Designing a minibinder against a LytTR family transcriptional regulator

How can a helical protein grip a stretch of exposed strands and loops where oily, polar and oppositely charged side chains lie close together? That is the problem posed by this site on a LytTR family transcriptional regulator from Chryseosolibacter histidini. All structures and binding effects here are computed predictions, not experimental findings.

Target sequence: MTAVVSVPGSSKGQVLRIGLPSLNGFYFIEIQDIIRFRSESNYTVLYSHQKQYLITRTLKSIEETLRGYNFFRIHKSHLVNLDQVVEYSRAGRGNLVMADQANLPISRFVKAHLEERLLLI

Starting binder, 93 residues: NNIDQEQLLIVAEAILKLLDEIRRKAGIDSRAYRKVVDLLRKIRHRIKDEGKPVSERKVRRLLRYIDDFIPELKGEFRERLERHRDILKTSLN

This is the structural model for those sequences.
């Protein structure tokens, strides 16, 4: 009898992967490499440090899959990795600059909750 | 040919849906419009029905046709098509 002991993953000690849908199955990428998702009408664009991926999943579905990870829906069209935020501006409605230099609008309805999720000093 | 054919098909179908919406709501059916639609249909057919890859040259032609059409658009329709165009352009690199 042999027991295989696996150490439960933490974001610090384990590479966590997400499966992206493809025609014949799934293609796996590291969650830490994901910068953001942008909803288009028929597909979602995943932006990572290496490349973009086009996936036929709704932003809502992706948000649910990533529940418990440090992603936040800042706008109806934008789901962002909070670990990849470079700048947060409060001016006007507010905006985020991401690691890929994208400048994204923040919905006025989520600004206060976003500030609770960001580590602001 | 290093172009991801599955992703090309996804964008092509999205642009065709957008173009149909543009025709229905804005009444646009110019020569530039039809050139984009016709080339997209050929690309979709080649990938989906024939199972054959679409070349980089054909994607560059699609981008050129889209650029020729974009000036006929304003507002949200233009912005949406420009985003799809940029996504296609990134796929070439």
């Amino acid at each position: 009898m042999t027991a295989v002991v696996s150490v439960p993953g933490s974001s610090k000690g384990q590479v966590l992967r997400i499966g992206l849908p493809s025609l014949n199955g799934f293609y796996f990428i590291e969650i830490q490499d994901i910068i953001r998702f942008r909803s288009e009408s028929n597909y979602t664009v995943l932006y990572s440090h290496q490349k973009q991926y086009l996936i036929t999943r709704t932003l809502k579905s992706i948000e649910e899959t990533l529940r418990g990870y440090n992603f936040f829906r800042i706008h109806k069209s934008h789901l962002v990795n909070l670990d990849q935020v470079v700048e947060y501006s409060r001016a006007g409605r507010g905006n985020l600059v991401m690691a890929d230099q994208a400048n994204l609008p923040i919905s006025r309805f989520v600004k206060a909750h976003l500030e609770e999720r960001l580590l602001l000093i | 040919n290093n172009i991801d054919q599955e992703q090309l098909l996804i964008v092509a179908e999205a642009i065709l849906k957008l173009l149909d919406e543009i025709r229905r709501k804005a009444g646009i059916d110019s020569r530039a419009y039809r050139k984009v639609v016709d080339l997209l249909r050929k690309i979709r057919h080649r990938i989906k029905d024939e199972g054959k890859p679409v070349s980089e040259r054909k994607v560059r032609r699609l981008l050129r046709y889209i650029d020729d059409f974009i000036p006929e658009l304003k507002g949200e329709f233009r912005e949406r098509l420009e985003r799809h165009r940029d996504i296609l352009k990134t796929s070439l690199n």

The binder meets the target with helices 1 and 4. Each trial mutates the best design so far, called the parent, and is compared with it.

The first trial is Ala14Leu, in helix 1, where alanine rests against target Asn42 and Tyr43. By the model's reckoning, the variant is a weaker binder than the parent. Leucine touches target Glu40 and Tyr43, but the binder shifts and its His84 loses a hydrogen bond to that tyrosine. The larger side chain probably lacks room.

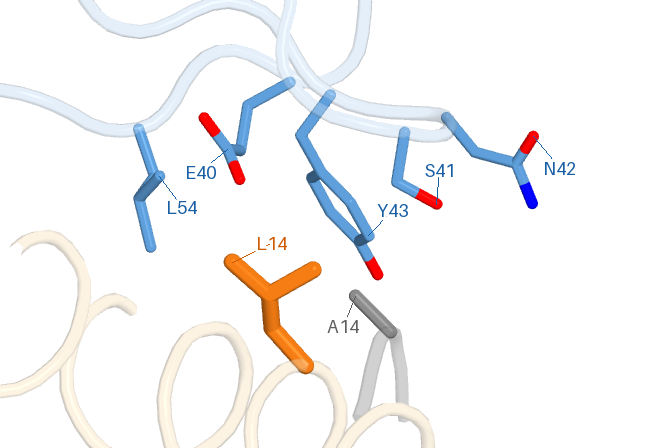
Ala14Leu near target Glu40, Asn42 and Tyr43, with the old side chain gray, the new one orange and target residues blue. Dashes in these pictures mark polar contacts in a single prediction; the discussion ignores those that don't recur across predictions.

Next come Glu6Asn and Arg83Tyr. Glu6, in helix 1, touches target Ser22 and hydrogen-bonds to the Leu23 backbone; Arg83, in helix 4, lies against target Arg38 and forms a salt bridge with Glu40. With these mutations, predicted affinity decreases. Both new residues keep their neighbors, but the hydrogen bond and salt bridge disappear. Either loss could be responsible.

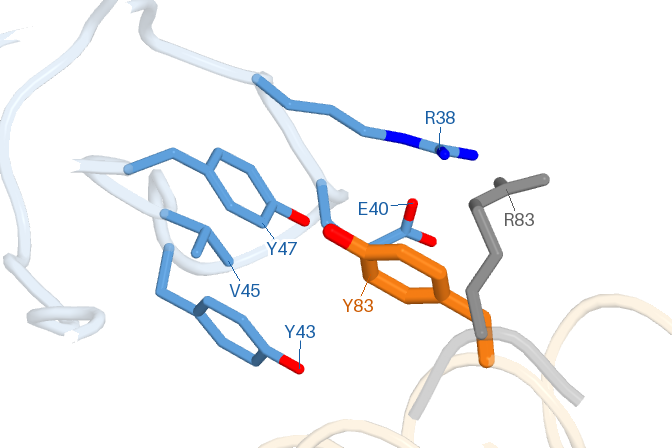
Arg83Tyr near target Arg38 and Glu40.

Glu6Asp shortens the side chain bonded to target Leu23, while Val11Phe enlarges a helix 1 residue touching target Leu54. Predicted affinity is roughly maintained, and the parent stays. Both interactions survive, which may explain the tolerance.

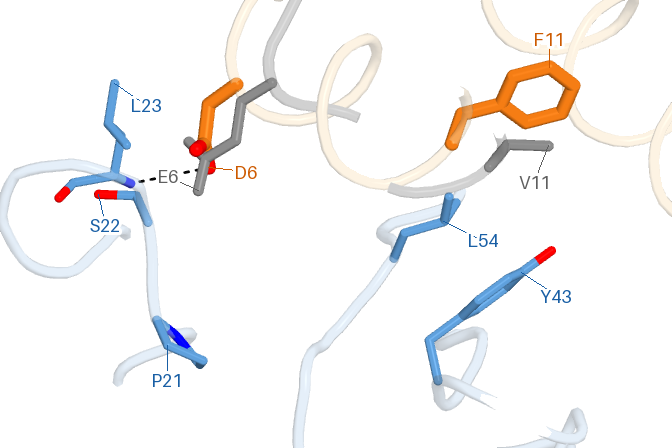
Glu6Asp and Val11Phe near target Leu23 and Leu54.

Glu6Tyr replaces the same glutamate beside target Ser22 and Leu23. The model rates this variant a stronger binder, and it becomes the parent. Tyrosine gives up the hydrogen bond but extends the contact to target Pro21. Covering more of the loop may help, at least in this parent.

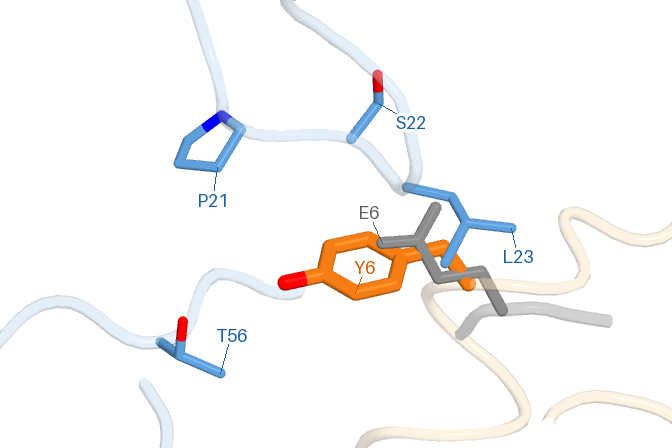
Glu6Tyr near target Pro21, Ser22 and Leu23.

Glu13Asp is paired with His84Tyr. Glu13, in helix 1, has no lasting target contact; His84, in helix 4, touches target Glu40 and hydrogen-bonds to Tyr43. Affinity is expected to increase greatly, and both mutations join Glu6Tyr in the parent. Asp13 only grazes target Tyr43, whereas Tyr84 lies against target Glu40 and Leu54, and binder Arg80 gains a salt bridge to that glutamate. A better seating of helix 4 is plausible, but neither mutation is tested alone.

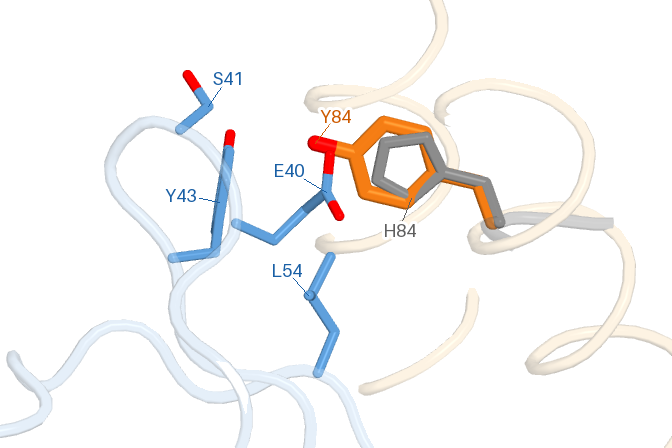
His84Tyr near target Glu40, Tyr43 and Leu54, with the old binder laid onto the new pose.

Val11Ala and Arg83Leu alter the contact with target Leu54 and the salt bridge to target Glu40. Modelled affinity is much worsened. Alanine scarcely reaches its partner, and leucine touches the glutamate without pairing with its charge. Lost packing and lost attraction may both contribute.

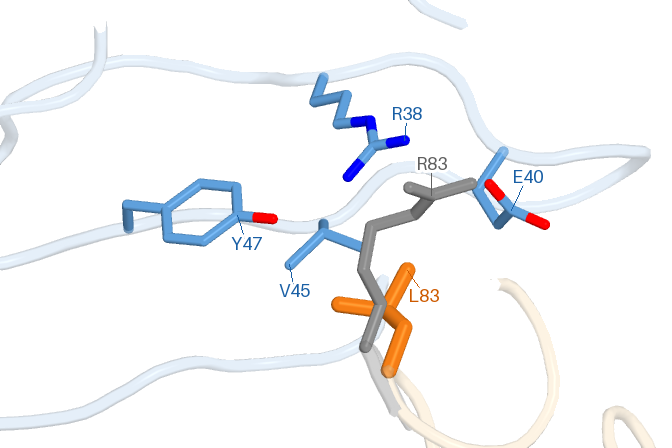
Arg83Leu near target Arg38 and Glu40.

Ala14Val adds a branch to the residue against target Tyr43. By the model's estimate, this is a far weaker binder. Valine also reaches target Leu54, while binder Tyr84 loses its contact there, despite gaining a hydrogen bond to target Glu40. As with leucine, bulk at position 14 seems to disturb neighboring contacts.

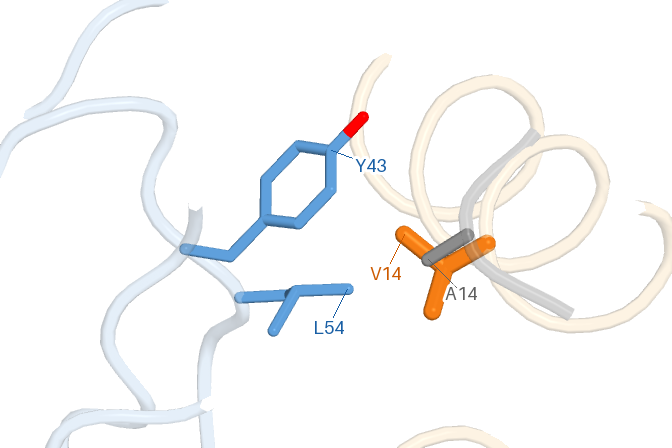
Ala14Val near target Tyr43 and Leu54.

Gln7Ile changes a helix 1 residue that touches target Tyr53 and Leu54 and hydrogen-bonds to the latter's backbone. Affinity is predicted to fall sharply. Isoleucine retains only the tyrosine contact. Its side chain cannot hydrogen-bond, so it probably leaves a target backbone group without a partner.

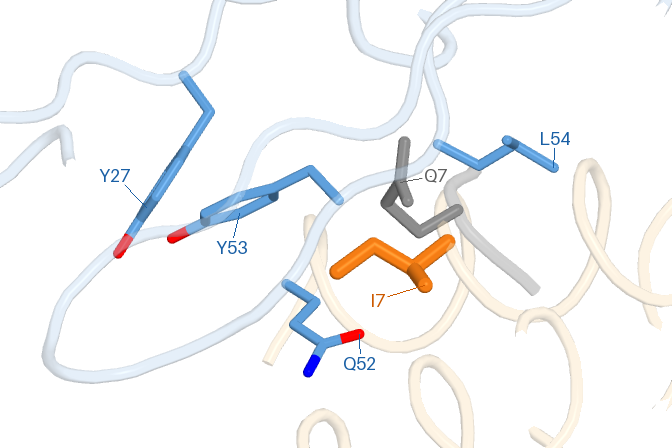
Gln7Ile near target Tyr53 and Leu54.

Asn93Ser changes the binder's terminal loop residue, which brushes target Gln50 and Lys51. Computed affinity is about maintained, and the parent stays. Serine makes no lasting contact, suggesting that this end contributes little.

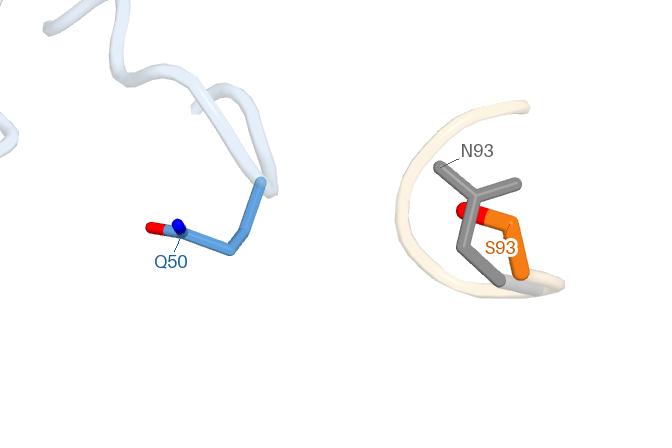
Asn93Ser near target Gln50.

Ile87Leu moves a branch in a helix 4 side chain nestled among target Val45, Gln52, Tyr53 and Leu54. The model judges the variant a weaker binder. Leucine touches the same residues, so the contacts do not explain the result; finer details of shape may matter.

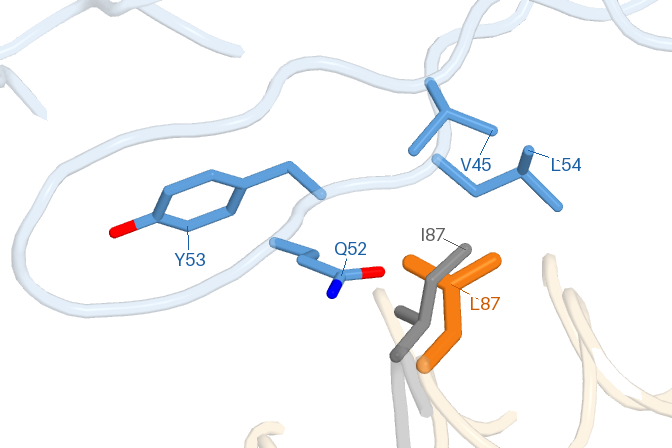
Ile87Leu among target Val45, Gln52, Tyr53 and Leu54.

Asp4Asn removes a charge from a binder loop residue with no regular target partner. Affinity is expected to stay about level, and the parent is retained. Asparagine likewise finds no partner, consistent with a position outside the interface.

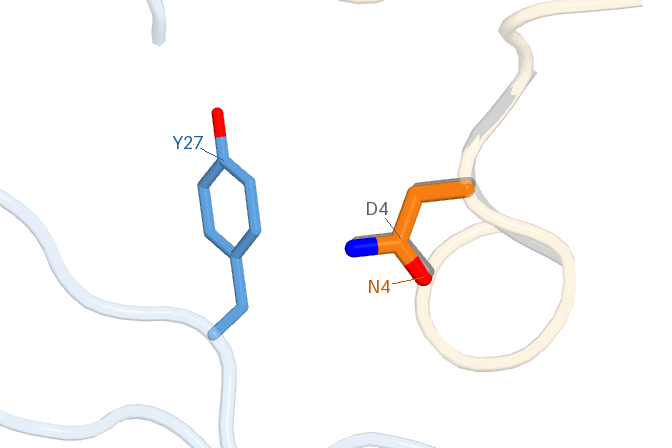
Asp4Asn, shown with target Tyr27.

Ile10Asp replaces a helix 1 side chain lying across target Tyr43, Leu54 and Thr56. Predicted affinity is greatly reduced. Aspartate only skims these residues. It probably sacrifices hydrophobic packing while bringing a charge that is costly to remove from water.

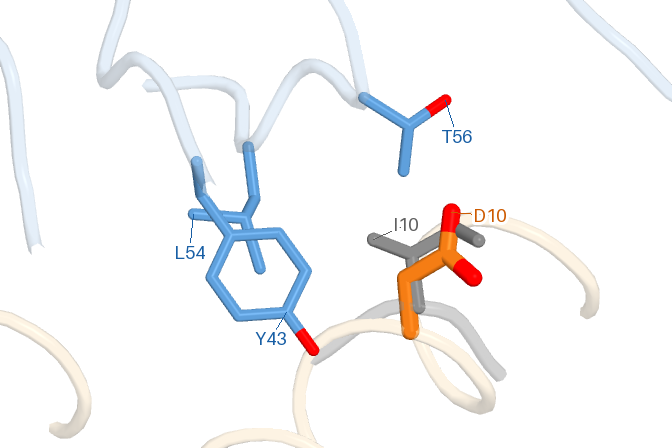
Ile10Asp near target Tyr43, Leu54 and Thr56.

Arg83Gln puts a neutral amide in place of the arginine paired with target Glu40. In the model's view, the variant binds far more weakly. Glutamine touches target Val45 and hydrogen-bonds to Tyr47 and Gln52, but these apparently cannot replace the salt bridge. Arginine seems worth having even beside the like charge of target Arg38.

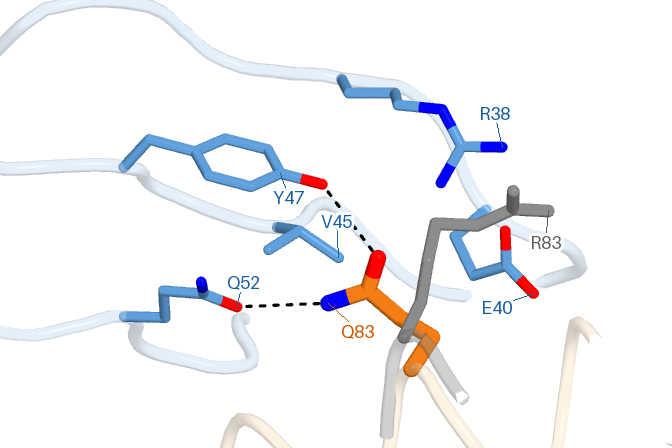
Arg83Gln near target Arg38, Glu40, Tyr47 and Gln52.

Tyr6Asp replaces the ring against target Pro21, Ser22 and Leu23. Predicted affinity stays roughly put, and the parent keeps tyrosine. Aspartate loses the proline contact but holds the others. That contact is therefore dispensable in this parent, and it cannot be a secure explanation for the earlier gain from Glu6Tyr.

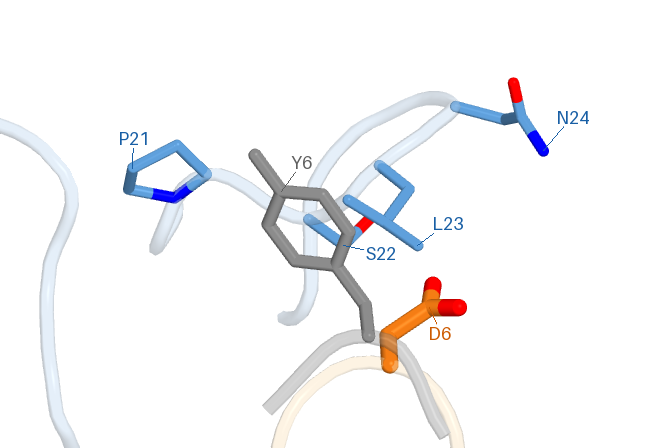
Tyr6Asp near target Pro21, Ser22 and Leu23.

Ile10Ser and Ile87Leu change isoleucines that both touch target Leu54. Computed affinity is much lower. Serine hardly reaches that leucine and leaves target Tyr43 and Thr56, while Leu87 keeps its neighbors. Since Ile87Leu alone costs less, lost packing at position 10 probably adds to the damage.

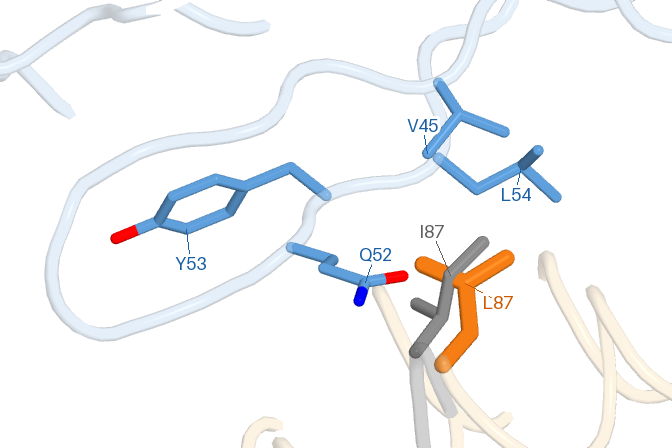
Ile87Leu beside target Val45, Gln52, Tyr53 and Leu54.

Ala14Val and Arg83Leu combine changes beside target Tyr43 and Glu40. The model reckons this a far weaker binder. Valine again reaches target Leu54 as binder Tyr84 loses it, and Leu83 makes only glancing contacts. Crowding and the missing salt bridge are both plausible causes.

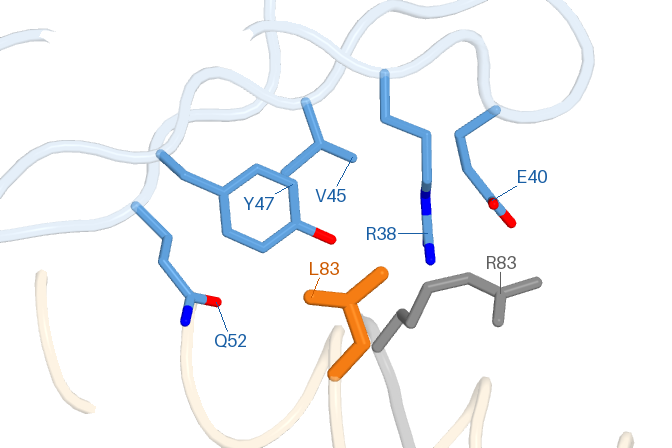
Arg83Leu near target Arg38, Glu40, Val45 and Tyr47.

Val11Phe and Lys17Glu alter helix 1, where valine touches target Leu54 and lysine brushes target Tyr43. Affinity is expected to decrease. Phenylalanine keeps the leucine contact and glutamate hydrogen-bonds to the tyrosine, but binder Ile87 loses target Tyr53 and Leu54. That loss may outweigh the new bond, though neither mutation can be singled out.

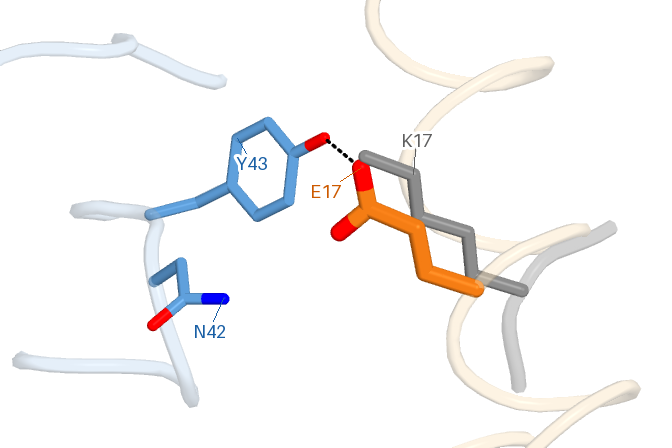
Lys17Glu near target Asn42 and Tyr43.

Tyr6Thr and Gln7Ile change the residues meeting the target's Pro21 to Leu23 loop and Leu54 backbone. Predicted affinity is greatly worsened. The binder cannot be placed reliably, so there are no new contacts to interpret. Gln7Ile is very costly alone and could suffice as the cause.

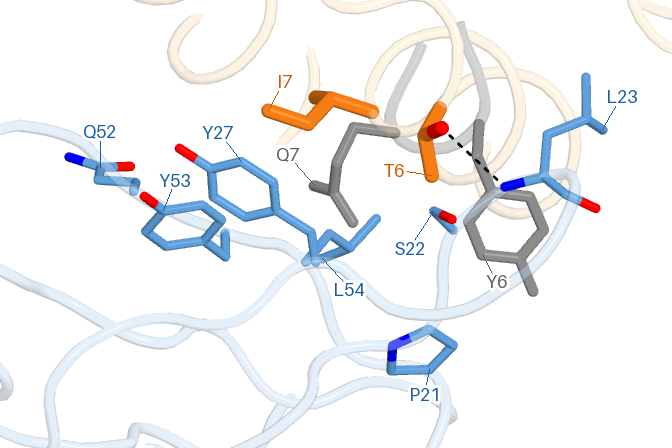
Tyr6Thr and Gln7Ile, shown with target Pro21, Leu23, Tyr53 and Leu54.

Asp13Gly removes a side chain that grazes target Tyr43. By the model's reckoning, the variant binds about as well as the parent, which is kept. Glycine makes similarly faint contact, suggesting that the aspartate side chain adds little.

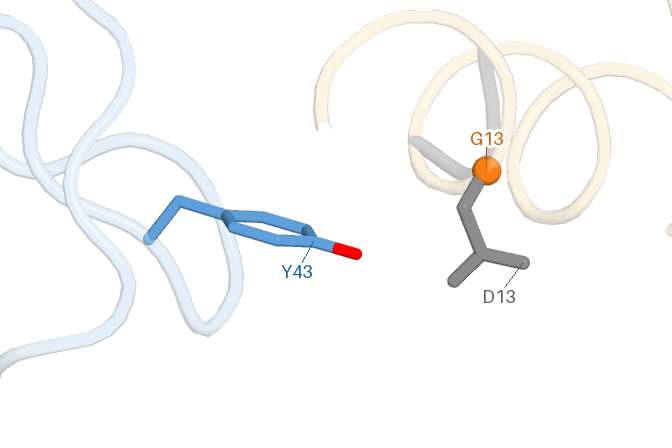
Asp13Gly near target Tyr43.

The best design overall carries Glu6Tyr, Glu13Asp and His84Tyr. It is predicted to bind far better than the start, with a confidently modelled interface.

Final binder: NNIDQYQLLIVADAILKLLDEIRRKAGIDSRAYRKVVDLLRKIRHRIKDEGKPVSERKVRRLLRYIDDFIPELKGEFRERLERYRDILKTSLN

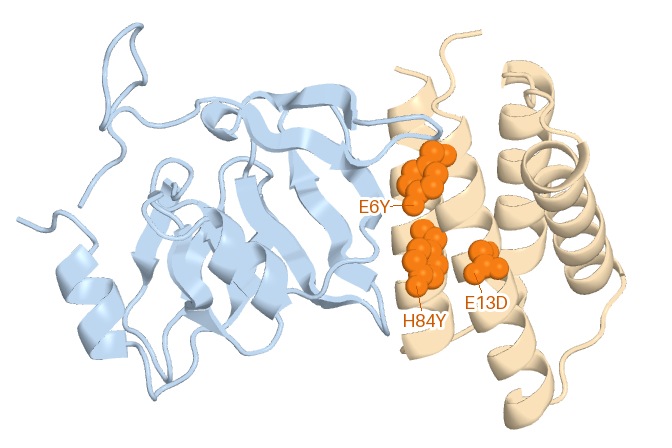
The final complex, with the target pale blue, the binder pale orange and the side chains changed by Glu6Tyr, Glu13Asp and His84Tyr as orange spheres.

For this target, the predictions favor close hydrophobic packing around its Tyr43, Val45 and Leu54, flanked by specific polar partners. On binder helix 1, that means glutamine at 7 to bond with the target backbone, isoleucine at 10 and a small alanine at 14. Valine serves at 11, although that position is never varied alone. On helix 4, they favor arginine at 83, joined by Arg80 opposite target Glu40, and isoleucine over leucine at 87, with Thr90 bonding to the target Gln52 backbone. Tyrosine at 84 is favored as part of its pairing with Glu13Asp.

Binder position 6 accepts tyrosine or aspartate, and positions 4, 13 and 93 tolerate the changes tried. The predictions argue against bulk at 14, a small polar or charged residue at 10, a hydrophobic replacement at 7 and loss of the positive charge at 83.